The target is the chi subunit of DNA polymerase III from Umboniibacter, and the starting design is a 65-residue minibinder.

Target sequence: MTAVDFYKINDSDPASLSFCALRLACKSWRAGHNTYVHCASEEQAKALLSQLNTLSPHSLVPGYVGPYQAQSTAIAFGFDESHAPVAAAEIMIQVSSNLSKCFSRFARLLELTNTNEEYASAKREAWKFYKSRGYPLRYHEI

Starting binder sequence: MSFSEVLSMFKAFFRIAKKDRDFLKEIAELLKAYLSKNPKMSPKFRKEFEELLKEIEKEIKKNER

Modelled complex:
Amino acid sequence: MTAVDFYKINDSDPASLSFCALRLACKSWRAGHNTYVHCASEEQAKALLSQLNTLSPHSLVPGYVGPYQAQSTAIAFGFDESHAPVAAAEIMIQVSSNLSKCFSRFARLLELTNTNEEYASAKREAWKFYKSRGYPLRYHEI
Amino acid sequence: MSFSEVLSMFKAFFRIAKKDRDFLKEIAELLKAYLSKNPKMSPKFRKEFEELLKEIEKEIKKNER
Repeated sequence: MTAVDFYKINDSDPASLSFCALRLACKSWRAGHNTYVHCASEEQAKALLSQLNTLSPHSLVPGYVGPYQAQSTAIAFGFDESHAPVAAAEIMIQVSSNLSKCFSRFARLLELTNTNEEYASAKREAWKFYKSRGYPLRYHEI
Repeated sequence: MSFSEVLSMFKAFFRIAKKDRDFLKEIAELLKAYLSKNPKMSPKFRKEFEELLKEIEKEIKKNER
């Protein structure tokens, strides 16, 4: 059963989502986990990959945009439901404000929230959904 | 990413980190690595990145426990 962790960022700037997503993704990858980041758009996925490459100039933490590749250990940045793994997987980081159907294929779901009203409201609805379905929930402030 | 875009990115990271000493240290190390990788950076941009690094390091000292 997917374990859900919410990470609250005390900032309203979209950059707060980018940084937190990258910190979590890198931590997960260094721990040896296959890591999938679900983005709101192709633009966001490409921006996150560009930021990852800028921050990791020797490709110590590799990434790609597009459909998850089971044979790859690199961080996948997807932006469509069809990009998610089709089989059981390890770590999902949800950057999109939308509720994704694919989350239940993962052992852990990392949800991001911040202080932007519209984004935070969508994430409160996501929290209610996970709670109503009985998923284990944990909450972290960062 | 352009130097201007990267500079803006690091400024945003610094603002978000605020008083989190471990986070500030992480940002400082990333910025040092970026400066090291980009020896062809113009003196203008290099000065801006170095000034930002000094501000981050000053904030790290202020948040000692």

Every structure and outcome we discuss is a computer prediction, and none has been tested by experiment.

We begin with K18F+L30K, which is predicted to be unfavorable for binding. In the starting design, the binder's loop residue K18 just grazes target N10, while L30, on helix 2, rests against target L55. The pair puts a greasy ring in the loop and a charge beside a hydrophobic patch. The model cannot place this variant reliably, so we cannot say which mutation matters, and the starting design remains the parent, our best design so far.

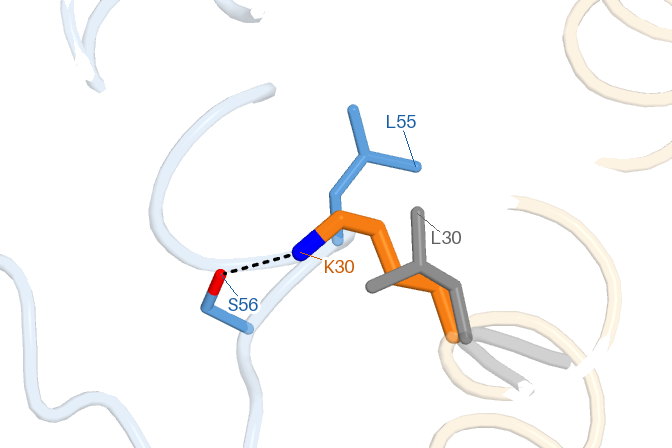
L30K near target L55 and S56, with the old side chain in gray, the new one in orange and target residues in blue. Only one of the repeated predictions is pictured each time, with dashes for its possible hydrogen bonds; the discussion ignores those that don't recur across predictions.

When F13E is introduced into the parent, predicted binding is weakened. F13, on the binder's helix 1, lies against target F19 and L55, and with glutamate there is no dependable docked structure. The likely reason is that a carboxylate is costly to bury between two nonpolar side chains. We keep the phenylalanine.

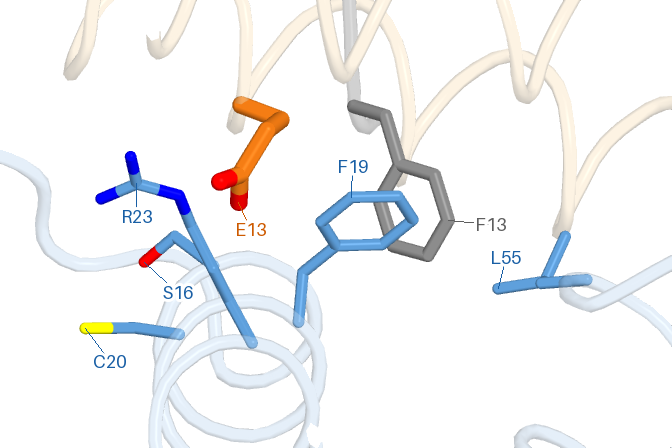
F13E with target S16, F19, C20, R23 and L55.

In terms of predicted binding, M9P+F10E+Y34R is a step backward from the parent. On helix 1, binder M9 touches target Q51 and L55, and F10 also meets L55. On helix 2, Y34 leans on target T54. Proline tends to break a helix, and the other two mutations replace rings with charges. Any of them could explain why the binding mode becomes uncertain, and none is kept.

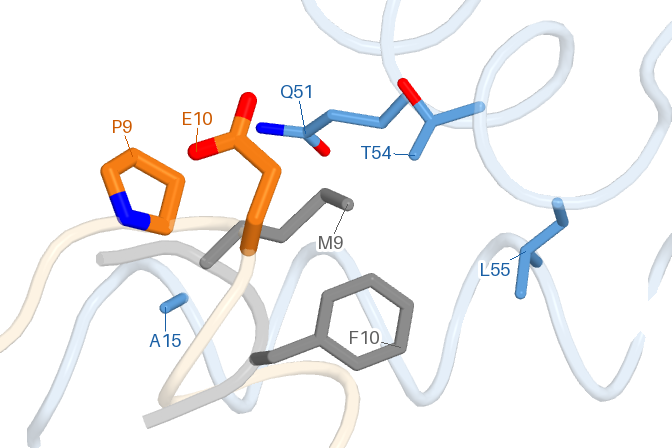
M9P+F10E with target A15, Q51, T54 and L55.

Per the model, F10I+E26Q probably lowers affinity for the target. Isoleucine shortens the side chain facing target L55, and glutamine removes the charge that lets E26, on the binder's helix 2, form a salt bridge with target R23. Both look mild, yet together they leave no trustworthy placement, and the parent stands.

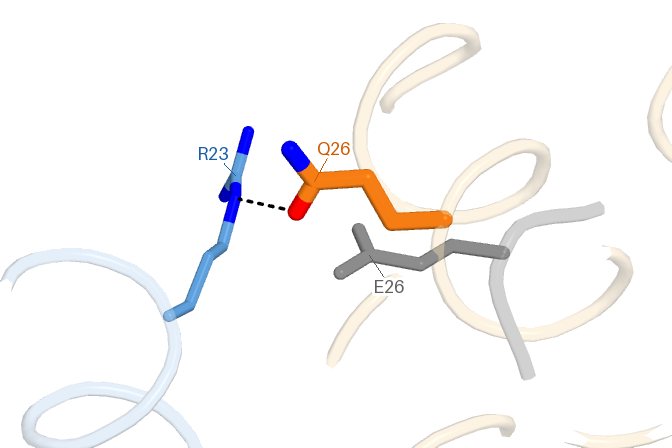
E26Q beside target R23.

With A12V+A33S, the predicted interface is likely better than the parent's. On helix 1, binder A12 only brushes target A15, whereas valine reaches D13, A15 and S16. On helix 2, A33 has no lasting contact, whereas serine settles against target P57. Elsewhere, binder L30 shifts from target L55 to F19, and V6 leaves target T54. Modest growth at both positions may fill spare room, though we cannot divide the credit. This becomes the parent.

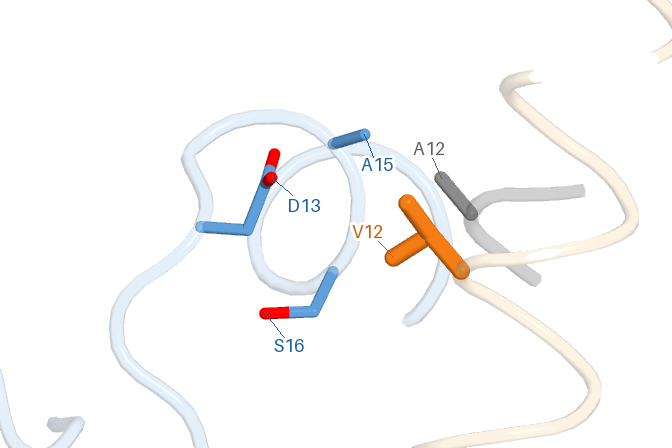
A12V with target D13, A15 and S16.

F23M is predicted to be favorable for binding. The phenylalanine, on the binder's helix 2, sits against target F19 and R23. Methionine keeps both and also reaches target I142, although binder L30 loses its hold on F19. A slim, flexible chain plausibly follows this surface better than a rigid ring. We carry M23 forward.

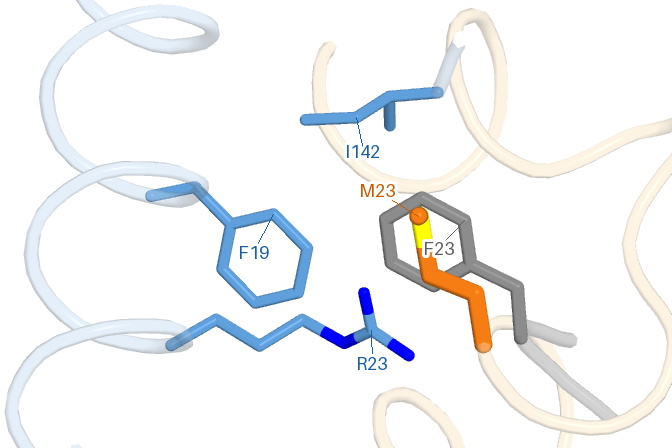
F23M with target F19, R23 and I142.

When we bring in F13W+Y34H, predicted binding is greatly weakened. Tryptophan keeps the contacts with target F19 and L55 and adds a hydrogen bond to the backbone of target A15, but histidine hardly reaches target T54. Binder I16 gains target I9, while V12 loses target S16 and K37 loses a hydrogen bond to the backbone of target N53. The larger ring, the smaller ring or both may unsettle the fit, so a new hydrogen bond is no guarantee of a gain. The parent stays.

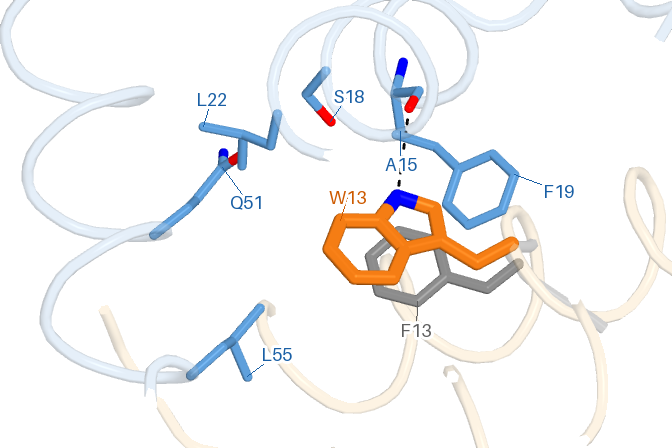
F13W with target A15, S18, F19, L22, Q51 and L55.

For predicted binding, D22E is neither a gain nor a loss. The aspartate on the binder's helix 2 has no stable partner, and the longer glutamate reaches a salt bridge with target K27. Meanwhile, binder M23 slips off target I142. These changes may cancel, or an exposed ion pair may simply be worth little. We keep D22.

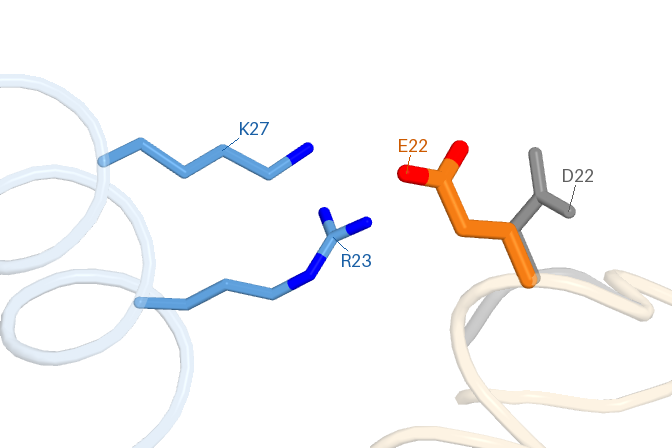
D22E with target R23 and K27.

According to the model, S42P probably does not alter affinity. This binder loop position makes no persistent target contact as serine or proline, which fits the result. Binder S33 picks up packing and a hydrogen bond with target H58, without evident benefit, and the mutation is set aside.

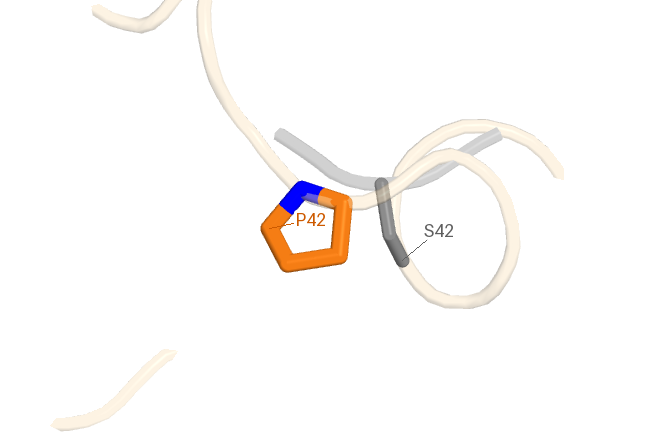
S42P, with no target residue close enough to be drawn.

The predicted interface for M23Y+S33I is likely far worse than the parent's. Tyrosine still meets target F19 and R23 but misses I142, and isoleucine still touches target P57. Binder K37 loses its hydrogen bonds to the backbone of target N53 and T54. Extra bulk at either site may hold helix 2 away from the target, and we take neither mutation.

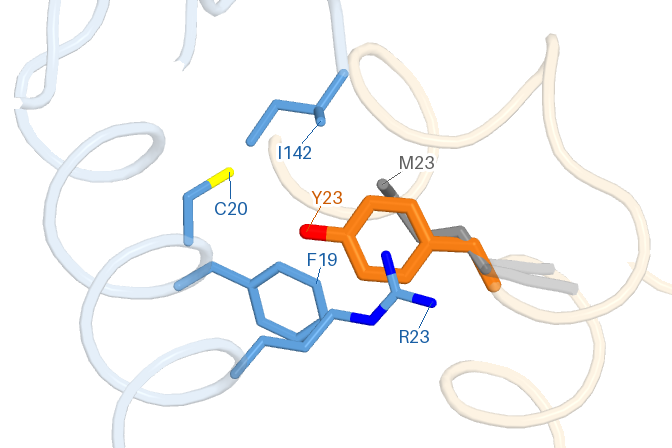
M23Y with target F19, C20, R23 and I142.

Y34W is expected to be unfavorable for binding. Tryptophan rests on target T54 as tyrosine does. Yet binder V12 loses target S16, K37 loses its bond to target N53, and I16 gains target I9, the same shifts we see with F13W+Y34H. That suggests the binder's seating is sensitive to the ring at position 34, so tyrosine stays.

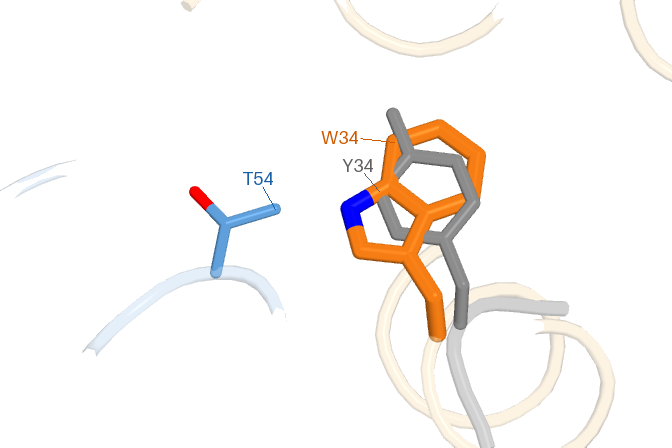
Y34W against target T54.

When M9L+I16V+L30K goes into the parent, modelled binding is improved. Leucine at binder position 9 keeps target Q51 and gives up L55. Valine at 16, on helix 1, keeps target D11, S16 and F19 and adds I9. At 30, a leucine that now only skims target F19 and L55 becomes a lysine lying against L55, presumably through its hydrocarbon stem. Binder S33 gains a hydrogen bond to the backbone of target P57, while K37 loses its bond to N53.

Notice that L30K also appears in our first step, with a different partner and parent, so that loss cannot be read as a ban on lysine here. No single mutation can claim this gain, and all three enter the new parent.

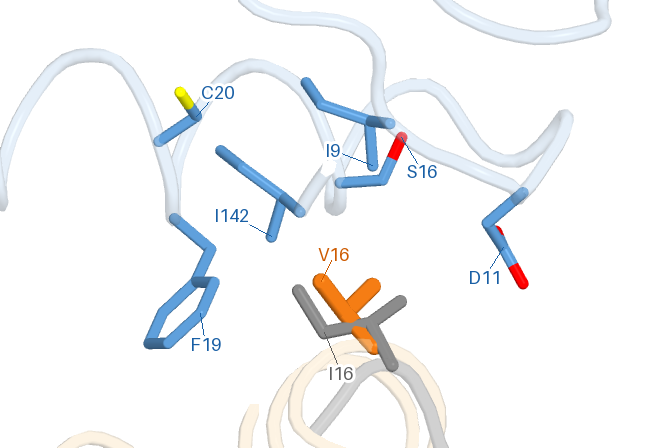
I16V with target I9, D11, S16, F19, C20 and I142.

In terms of computed binding, K30M+K40N is level with the parent. Methionine extends the contact from target L55 to F19 and P57, while binder loop position 40 stays clear of the target either way. The added contacts bring no visible reward, suggesting that position 30 tolerates different long side chains. The parent is unchanged.

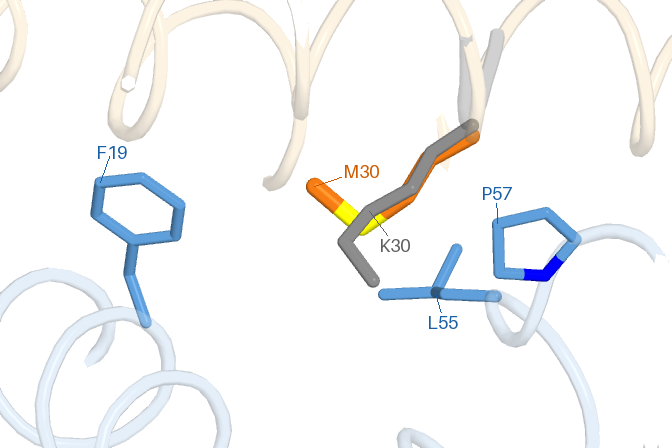
K30M with target F19, L55 and P57.

Per the model, L9A probably lowers affinity sharply. Leucine presses against target Q51, and alanine is too short to keep any contact. Over on helix 2, binder S33 and K37 lose their hydrogen bonds to the backbone of target P57 and S56. This single mutation suggests that the side chain at 9 helps seat the whole binder, and we retain leucine.

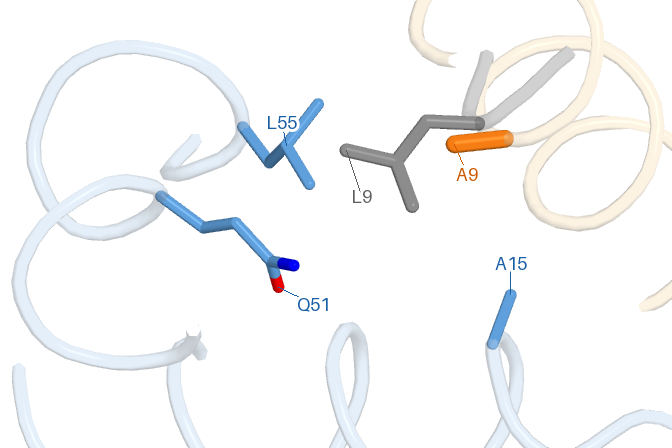
L9A with target A15, Q51 and L55.

With F13Y+I27V+L52V, the predicted interface is likely on a par with the parent's. Tyrosine preserves the packing on target F19 and L55 and adds a hydrogen bond to target Q51. Binder position 27, on helix 2, touches F19 with either side chain, and position 52, on helix 3, stays off the target. Binder Y34 gains L55, while S33 loses its bond to target P57. These trades may balance, and we keep the parent.

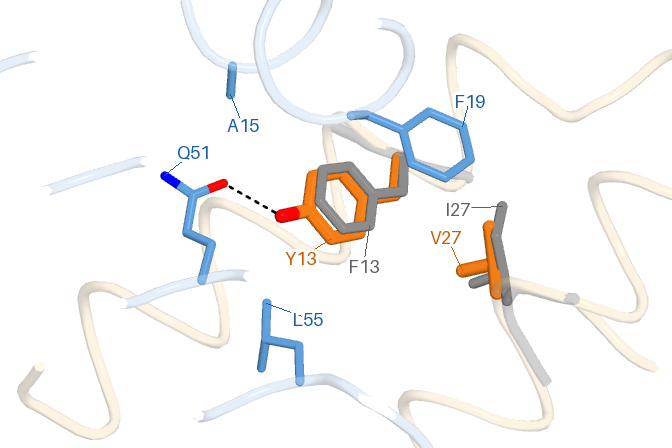
F13Y+I27V with target A15, F19, Q51 and L55.

L9Y+V16F is predicted to be highly unfavorable for binding. Binder L9 lies against target Q51, and V16 nestles among target I9, D11, S16 and F19. With rings at both sites, the model finds no convincing way to dock the binder. Crowding at one or both is a reasonable guess, and the pair is dropped.

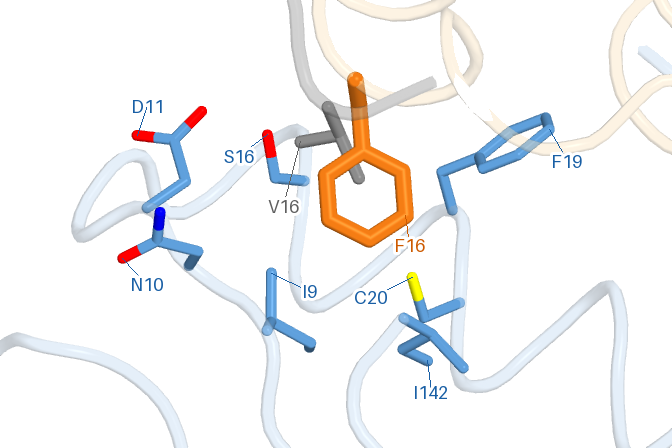
V16F with target I9, N10, D11, S16, F19, C20 and I142.

When M1F+R15N+K37Q is introduced, predicted binding is severely weakened. In the parent, M1 at the binder's N-terminus touches target Q51, R15 on helix 1 forms a salt bridge with target D11, and K37 on helix 2 donates a hydrogen bond to the backbone of target S56. The variant has no reliable placement. Losing two long, positive side chains could be responsible, but so could the new ring. The parent stays.

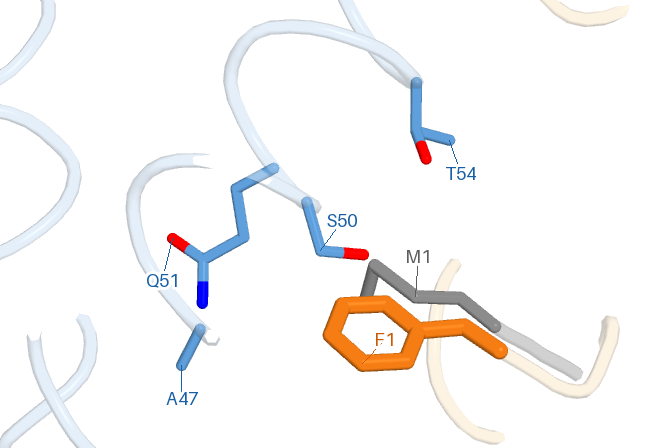
M1F with target A47, S50, Q51 and T54, the variant laid onto the earlier design's pose.

S42P, now tried in the current parent, is again neither a gain nor a loss for predicted binding. The loop position remains out of contact, and a new touch between binder A17 and target F19 makes no appreciable difference. We keep serine.

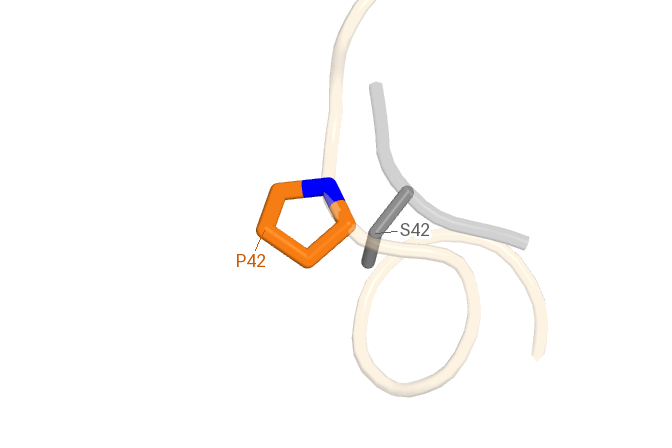
S42P in the current parent, with no target residue near enough to be drawn.

The best design overall therefore carries M9L+A12V+I16V+F23M+L30K+A33S. It is predicted to bind far better than the starting design, and the model is confident in its interface.

Final binder sequence: MSFSEVLSLFKVFFRVAKKDRDMLKEIAEKLKSYLSKNPKMSPKFRKEFEELLKEIEKEIKKNER

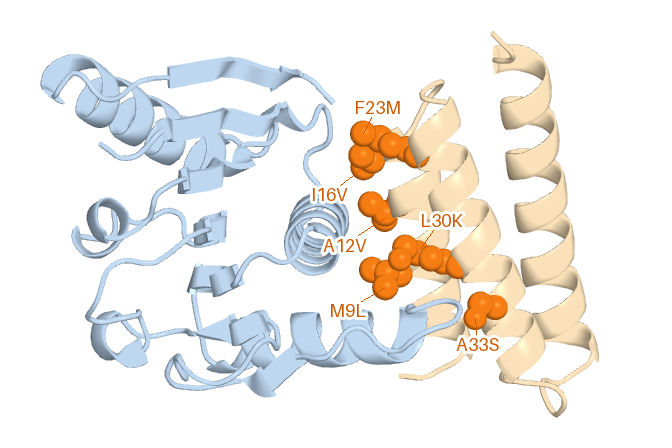
The whole final complex, with the target in pale blue, the binder in pale orange and side chains that differ from the start as orange spheres.

So what does this target want? The predictions favor nonpolar cover for target F19 and L55, supplied by binder F10, F13, V16, M23 and I27. They favor phenylalanine at binder position 13, with tyrosine apparently tolerated, a medium aliphatic chain at 9 against target Q51, compact valines at 12 and 16, and flexible methionine at 23. Further along helix 2, they favor a long chain at 30, a small serine at 33 beside target P57, and tyrosine at 34 on target T54. Around this core, the best design pairs R15 with target D11, E26 with target R23, and K37 with the backbone of target S56, though none of these is tested alone.

The predictions argue against glutamate at binder position 13, alanine at 9 and tryptophan at 34. Less firmly, because the mutations come in groups, they discourage added bulk at 9, 13, 16, 23 and 33, and removal of the charges at 15, 26 and 37. Extra contacts alone do not reliably help, and the binder loop positions 40 and 42 appear to offer little.